Student: The target is a carrier domain-containing protein from Actinomycetes: MTPQQAHRMVTDALRRIAPDIDVNQIHSDEDLRDAGQLDSLDFLSFVELLSTDSGVRIDEDDYPALGSIAAAVDFLCDRSASHDRLTTPPSD

The starting binder is this nanobody: QLQLVESGGGLVQAGGSLRLSCTASGSIPFMGWFRQGPGKEREFVAVISLDIGLKYYVDSVKGRFTISRDNAKNTLYLQMNSLKSEDTAVYYCAAMENLITRNFYWGKGTRVTVSS

Modelled complex:
Amino acid sequence: MTPQQAHRMVTDALRRIAPDIDVNQIHSDEDLRDAGQLDSLDFLSFVELLSTDSGVRIDEDDYPALGSIAAAVDFLCDRSASHDRLTTPPSD
Amino acid sequence: QLQLVESGGGLVQAGGSLRLSCTASGSIPFMGWFRQGPGKEREFVAVISLDIGLKYYVDSVKGRFTISRDNAKNTLYLQMNSLKSEDTAVYYCAAMENLITRNFYWGKGTRVTVSS
């Protein structure tokens, strides 16, 4: 998926778990749990929504990679794109 | 109509271990453990997603407690190691159909007492 699509998924998920949050006031490198005042169930809900909406498998070892908007966008882009690289023609 | 039945609580010395079990009468997307110590509010301990196995723990139990599930038996477990006196509480099994609405199903609880 594109970074723009991933960013939309991440910000939409944040709005769904914390409707009072202004995602425009969160810097992309900021820690999400602190910035959004997310408790443990809020964070799991965020991860579950990202996994469901993107189709990307997320495991507990991946949680550090989901700590900010920028990191979550990169994570989704990297995981969703990996299958396309396996089909690259060998002629290069 | 969902029923949750906890077991495995008891008296244990500090540094010891206990395993809690929770059997559910049906399949629910999220299950977890909360606890309530004397004079305290009920607090989150751990949760697991049934579909993909996502787990999350409160910081105070990370590395000591392990949540797991036996899908064939609809049974949730909490392995509690290196127990401390501050872990003394009534432990409640919880289930949630939807994390956003937070409509919890609760068990009756099982008491864990950790003696020094």

Tutor: All structures and outcomes here are computed predictions, not measurements.

Student: The first variant has Y to N at position 56 and M to A at position 96. Y56 hydrogen-bonds to target R33 and rests against S40, F43 and Y63, while M96 grazes target L41. Is binding predicted to tighten?

Tutor: Yes, it is, and this becomes the running best. N56 hydrogen-bonds to the backbone of target S40, and A96 makes no lasting contact. A small polar group may suit this spot better than a ring, but either mutation could be responsible.

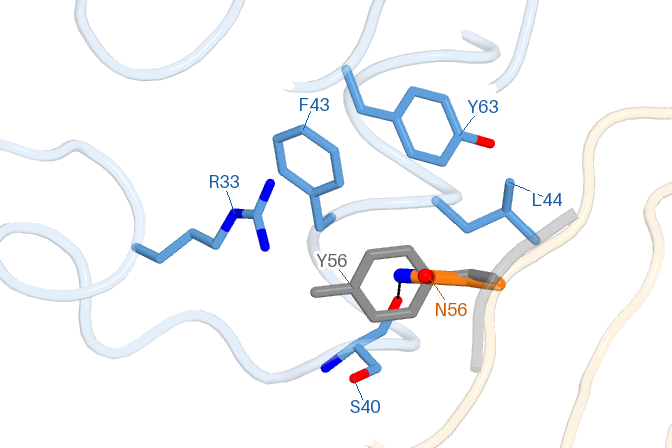
Y to N at position 56, with the old side chain gray, the new one orange, and target R33, S40, F43 and Y63 blue. These views use one predicted model apiece and draw its polar contacts as dashes; the description keeps to bonds found in a majority of the models.

Student: Binder R102 forms salt bridges with target D39 and D42 and touches L41. How does predicted affinity change with R to N at position 102?

Tutor: Predicted affinity falls, and no reliable pose emerges. Short, neutral asparagine probably cannot replace a positive charge reaching both aspartates.

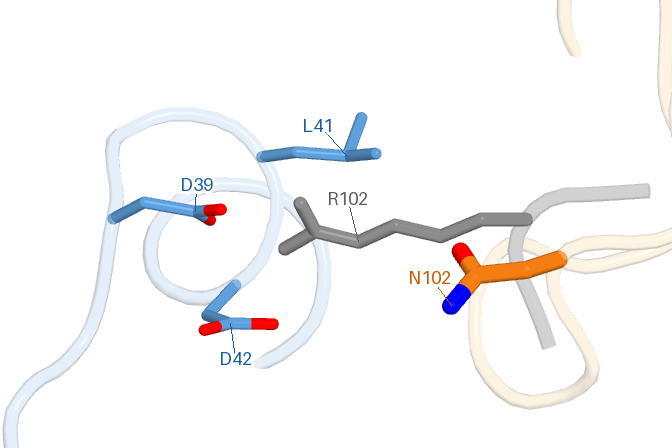
R to N at position 102, beside target D39, L41 and D42.

Student: Binder V47 sits against target L41 and L44. Is V to W at position 47 a gain-of-affinity mutation?

Tutor: No, it reduces predicted affinity. The binder's placement is uncertain, but tryptophan may be too bulky to fit against those leucines.

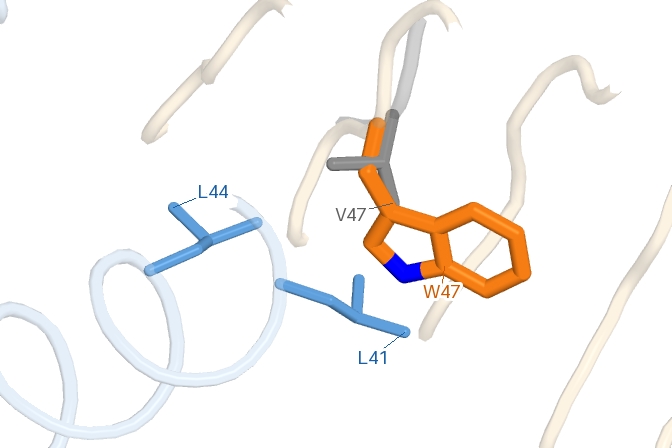
V to W at position 47, beside target L41 and L44.

Student: Binder I52 touches target E48, and binder N56 bonds to the target's S40 backbone. Would binding be better or worse after I to L at position 52 and N to Y at position 56?

Tutor: Neither, it is predicted to be similar, so the pair is not kept. L52 still touches target E48, while Y56 trades the hydrogen bond for contact with target S40, F43, L44 and Y63. The mutations could each be neutral, or they could cancel.

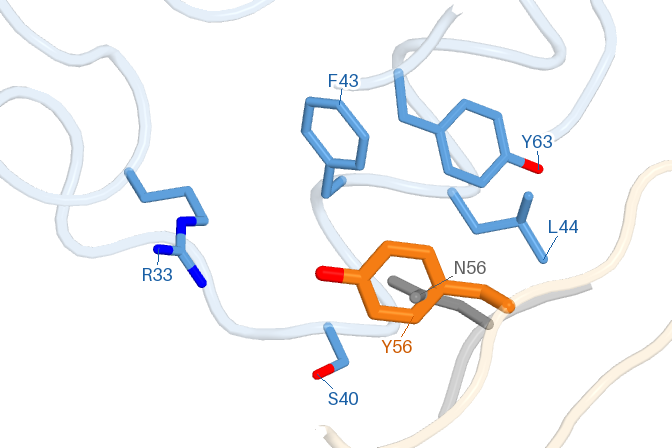
N to Y at position 56, near target S40, F43, L44 and Y63.

Student: Binder F30 leans on target E48, and binder F104 brushes target L41. Are F to K at position 30 and F to L at position 104 likely to make the binder stickier?

Tutor: No, it is predicted to be less sticky, with no dependable pose. Lysine near a glutamate sounds attractive, but losing either ring may cost more than the charge offers.

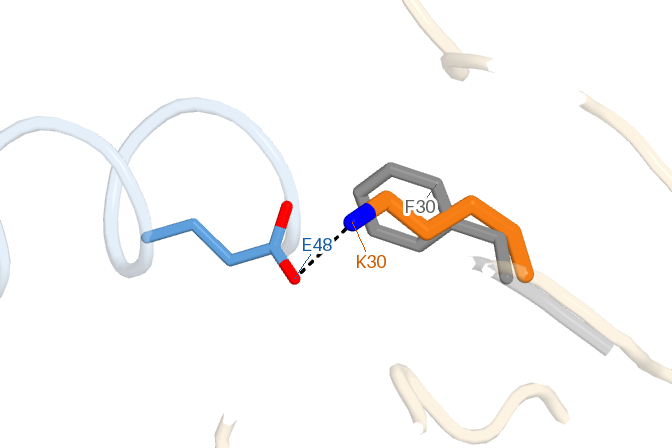
F to K at position 30, beside target E48.

Student: Binder L54 nestles among target L44, V47, D59 and Y63. Does L to F at position 54 give tighter binding than the running best?

Tutor: No, predicted binding is weaker, and the binder cannot be placed with confidence. This largely nonpolar patch may fit a branched side chain better than a broad, rigid ring.

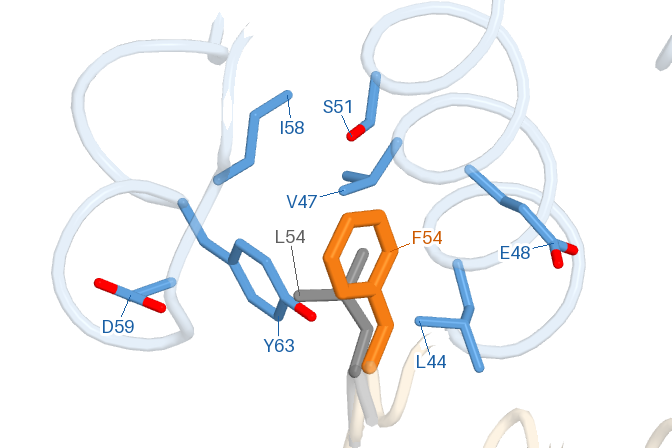
L to F at position 54, among target L44, V47, D59 and Y63.

Student: Describe the effect of R to V at position 102, where arginine pairs with target D39 and D42.

Tutor: Predicted affinity falls, with no clear pose. Valine could in principle touch target L41, but it offers the aspartates nothing, which probably explains the loss.

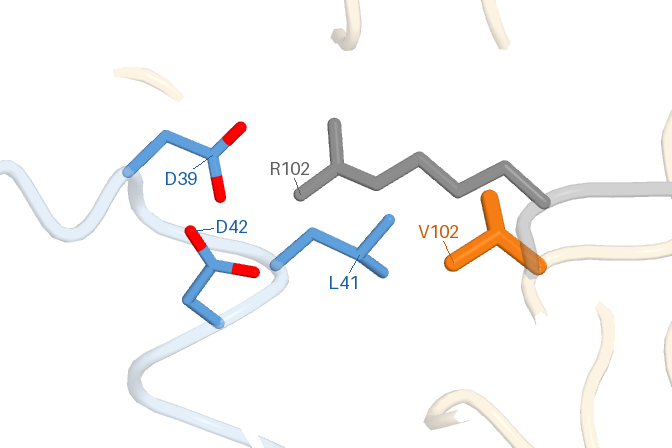
R to V at position 102, beside target D39, L41 and D42.

Student: Does R to H at position 102, replacing the same salt bridges, gain affinity?

Tutor: No, it lowers predicted affinity, and the pose is again unresolved. Histidine is polar, but it is shorter and mostly uncharged at neutral pH, so likely a poor substitute.

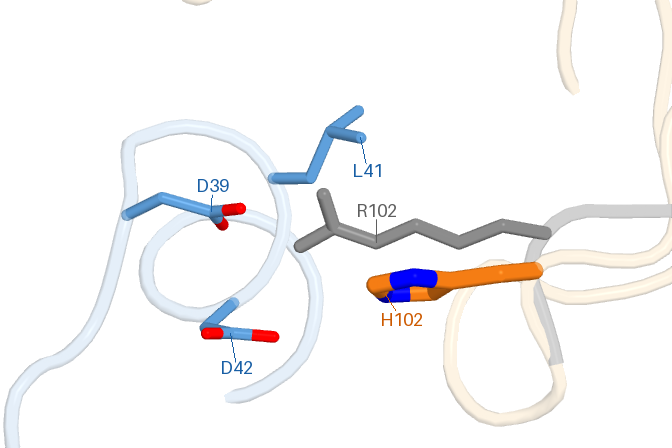
R to H at position 102, beside target D39, L41 and D42.

Student: Would binding be better or worse after L to K at position 54, where leucine meets target L44, V47, D59 and Y63?

Tutor: Far worse, according to the prediction, which gives no trustworthy pose. Although target D59 is acidic, burying a charge among its nonpolar neighbours is probably costly.

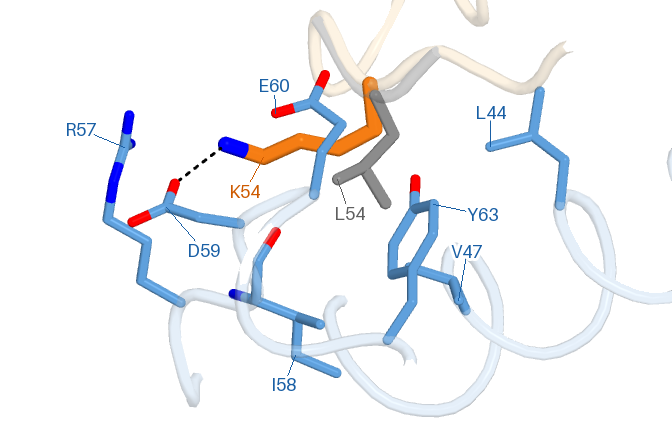
L to K at position 54, among target L44, V47, D59, E60 and Y63.

Student: Binder K55 lies against target E60 and makes a backbone hydrogen bond to target Y63. Is K to L at position 55 likely to make the binder stickier?

Tutor: No, it is expected to be less sticky. Leucine retains both contacts, so they do not explain the drop. Losing a positive charge near target E60 may matter.

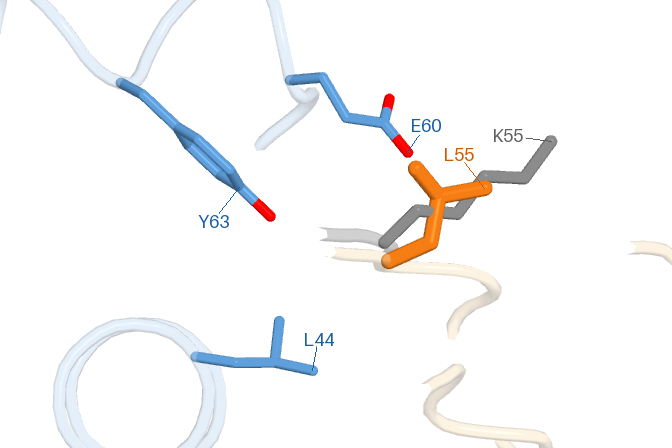
K to L at position 55, near target L44, E60 and Y63.

Student: Binder I52 touches target E48. With I to L at position 52 alone, does the variant bind more tightly than the running best?

Tutor: Yes, predicted binding is tighter, and L52 is carried forward. It still touches target E48, while binder D51 no longer sits near that like charge, possibly easing repulsion. The same mutation brings no gain when paired with tyrosine at binder position 56, which suggests asparagine is preferable there.

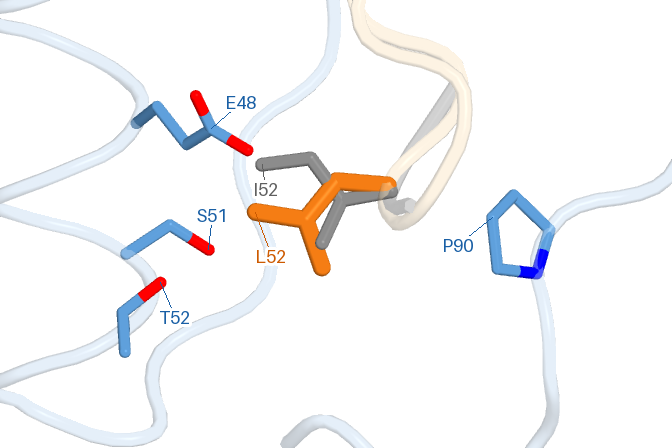
I to L at position 52, near target E48, S51 and T52.

Student: Binder F30 contacts target E48, and binder R102 bridges target D39 and D42. What follows from F to V at position 30 with R to H at position 102?

Tutor: Predicted affinity falls. V30 has no stable contact, and H102 touches target L41 but forms no salt bridges. Both losses may contribute, though the histidine is unfavorable even alone.

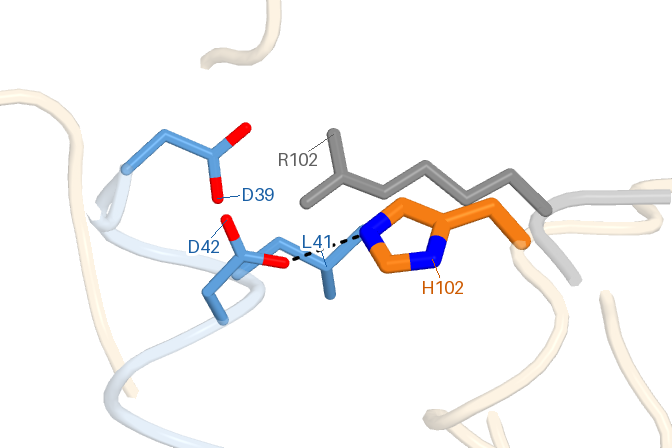
R to H at position 102, with target D39, L41 and D42.

Student: Binder L99 rests on target L41 and L44. Is L to N at position 99 a gain-of-affinity mutation?

Tutor: No, it reduces computed affinity. N99 still touches target L41 and hydrogen-bonds to S45, but loses L44. The new bond apparently does not repay the lost hydrophobic contact.

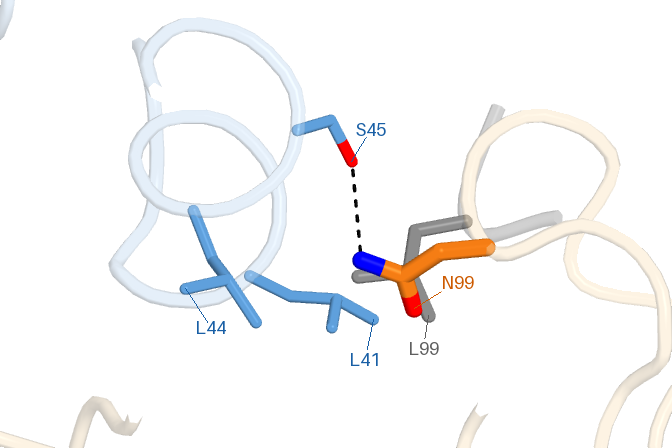
L to N at position 99, near target L41, L44 and S45.

Student: Would the binder fare better or worse after R to Y at position 102, replacing the partner of target D39 and D42?

Tutor: Worse, in the prediction. Y102 touches target L41 and hydrogen-bonds to D42, while binder I100 loses contact with target I17. A neutral hydroxyl seems no match for a charge shared between the aspartates.

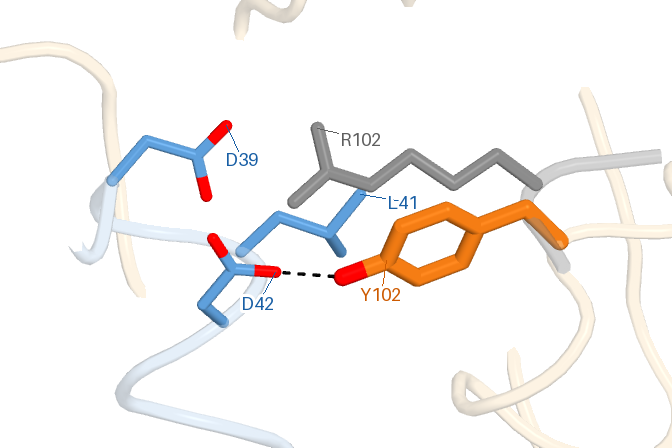
R to Y at position 102, beside target D39, L41 and D42.

Student: Is F to H at position 30, where the ring lies against target E48, likely to make the binder stickier?

Tutor: Yes, it is predicted to be stickier and becomes the running best. H30 preserves the contact and adds a hydrogen bond to target E48, which binder S49 now touches too. A ring that can donate a hydrogen bond plausibly suits a carboxylate better than a nonpolar one.

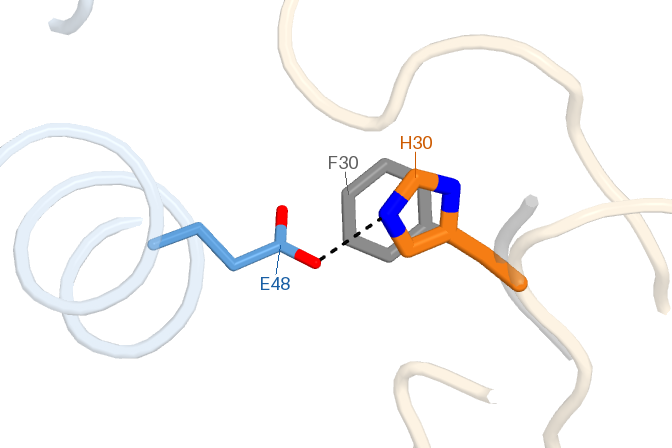
F to H at position 30, beside target E48.

Student: Binder K55 still touches target E60 and bonds through the backbone to target Y63. Does K to T at position 55 tighten binding?

Tutor: No, predicted binding is essentially unchanged, so lysine stays. T55 keeps the bond to target Y63 and adds backbone and side-chain hydrogen bonds to E60, while binder L54 loses target V47 and E48. The added bonds, which leucine lacks at position 55, may offset the lost charge and packing.

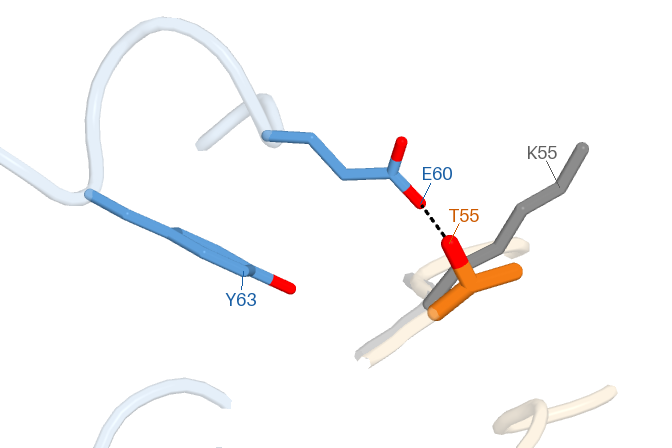
K to T at position 55, near target E60 and Y63.

Student: Binder V47 meets target L41 and L44, and binder L52 meets target E48. Is binding better or worse after V to T at position 47 and L to Y at position 52?

Tutor: Predicted binding is far worse, and the pose is uncertain. Threonine may put a hydroxyl against the target's leucines, or tyrosine may fit poorly, but their effects cannot be separated.

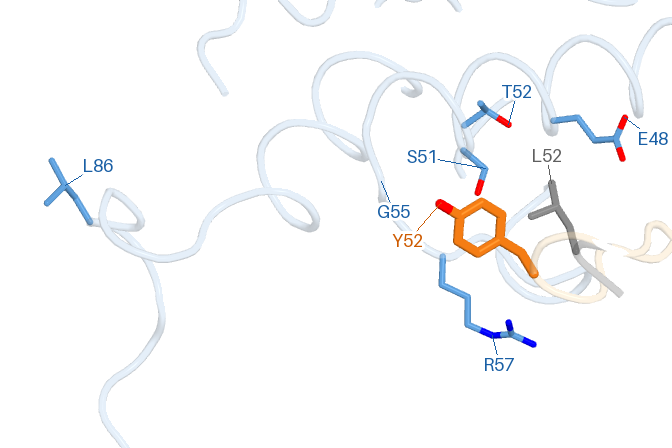
L to Y at position 52, near target E48, S51 and T52.

Student: Binder I28 has no persistent target contact, while binder L52 touches target E48. Are I to L at position 28 and L to F at position 52 likely to make the binder stickier?

Tutor: Yes, it is modelled as stickier, and both are kept. L28 still lacks a steady contact, while F52 spans target E48 and S51. Binder K55 gains a backbone hydrogen bond to target E60, though binder L54 loses some packing. The ring's broader surface may help, but neither mutation is tested alone.

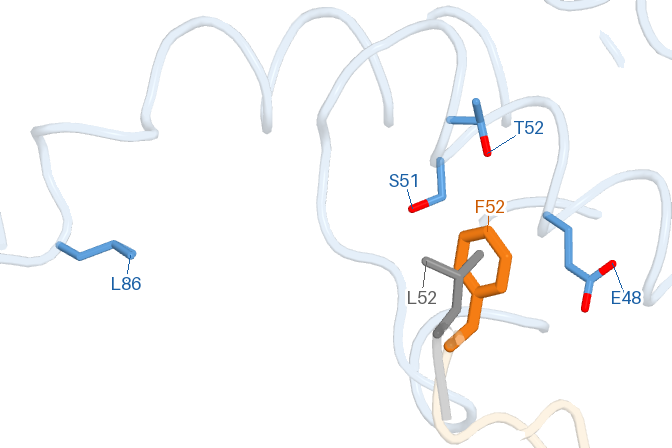
L to F at position 52, near target E48, S51 and T52.

Student: Binder N56 bonds to the target's S40 backbone, and binder R102 pairs with target D39 and D42. Do N to F at position 56 and R to N at position 102 give tighter binding than the running best?

Tutor: No, predicted binding is far weaker. F56 lies against target R33, S40, F43 and Y63 without the hydrogen bond, and N102 only skims target L41. Giving up both polar anchors probably outweighs the added packing.

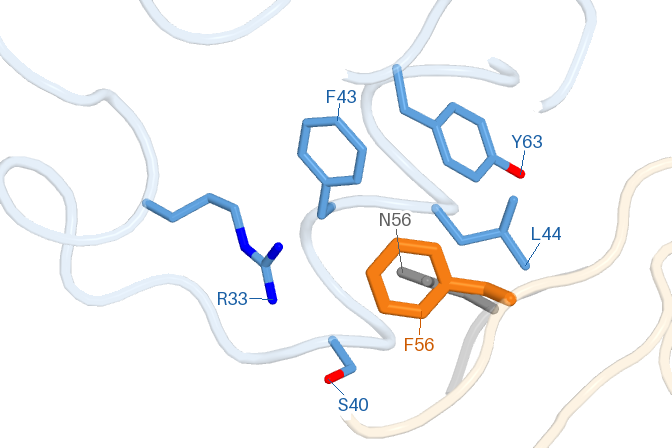
N to F at position 56, near target R33, S40, F43 and Y63.

Student: Which design is best overall?

Tutor: It is the one carrying L28, H30, F52, N56 and A96: QLQLVESGGGLVQAGGSLRLSCTASGSLPHMGWFRQGPGKEREFVAVISLDFGLKNYVDSVKGRFTISRDNAKNTLYLQMNSLKSEDTAVYYCAAAENLITRNFYWGKGTRVTVSS

Its predicted binding is far better than that of the starting design, and its interface is modelled with moderate confidence.

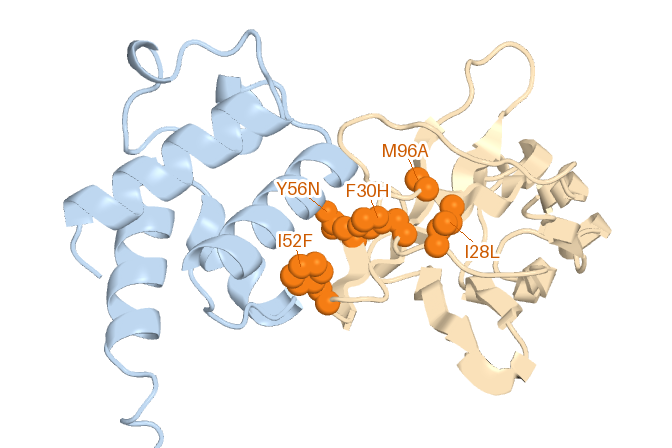
The whole final complex, with the target pale blue, the binder pale orange and the side chains that differ from the start as orange spheres.

Student: What does this target want from a binder?

Tutor: The predictions favor a closely fitted hydrophobic centre with specific polar partners around it. Binder F44, V47, L54 and L99 together cover target L41 and L44, with modest aliphatic side chains preferred at binder positions 47, 54 and 99.

Around that centre, they favor arginine at position 102 for target D39 and D42, histidine at 30 for target E48, and apparently asparagine at 56 for the target's S40 backbone. At binder position 52, leucine beats isoleucine, and phenylalanine does better still when accompanied by L28. At binder position 55, lysine or threonine suits target E60.

They disfavor larger rings at binder positions 47 and 54, lysine at 54, leucine at 55, asparagine at 99, and every replacement tried for R102.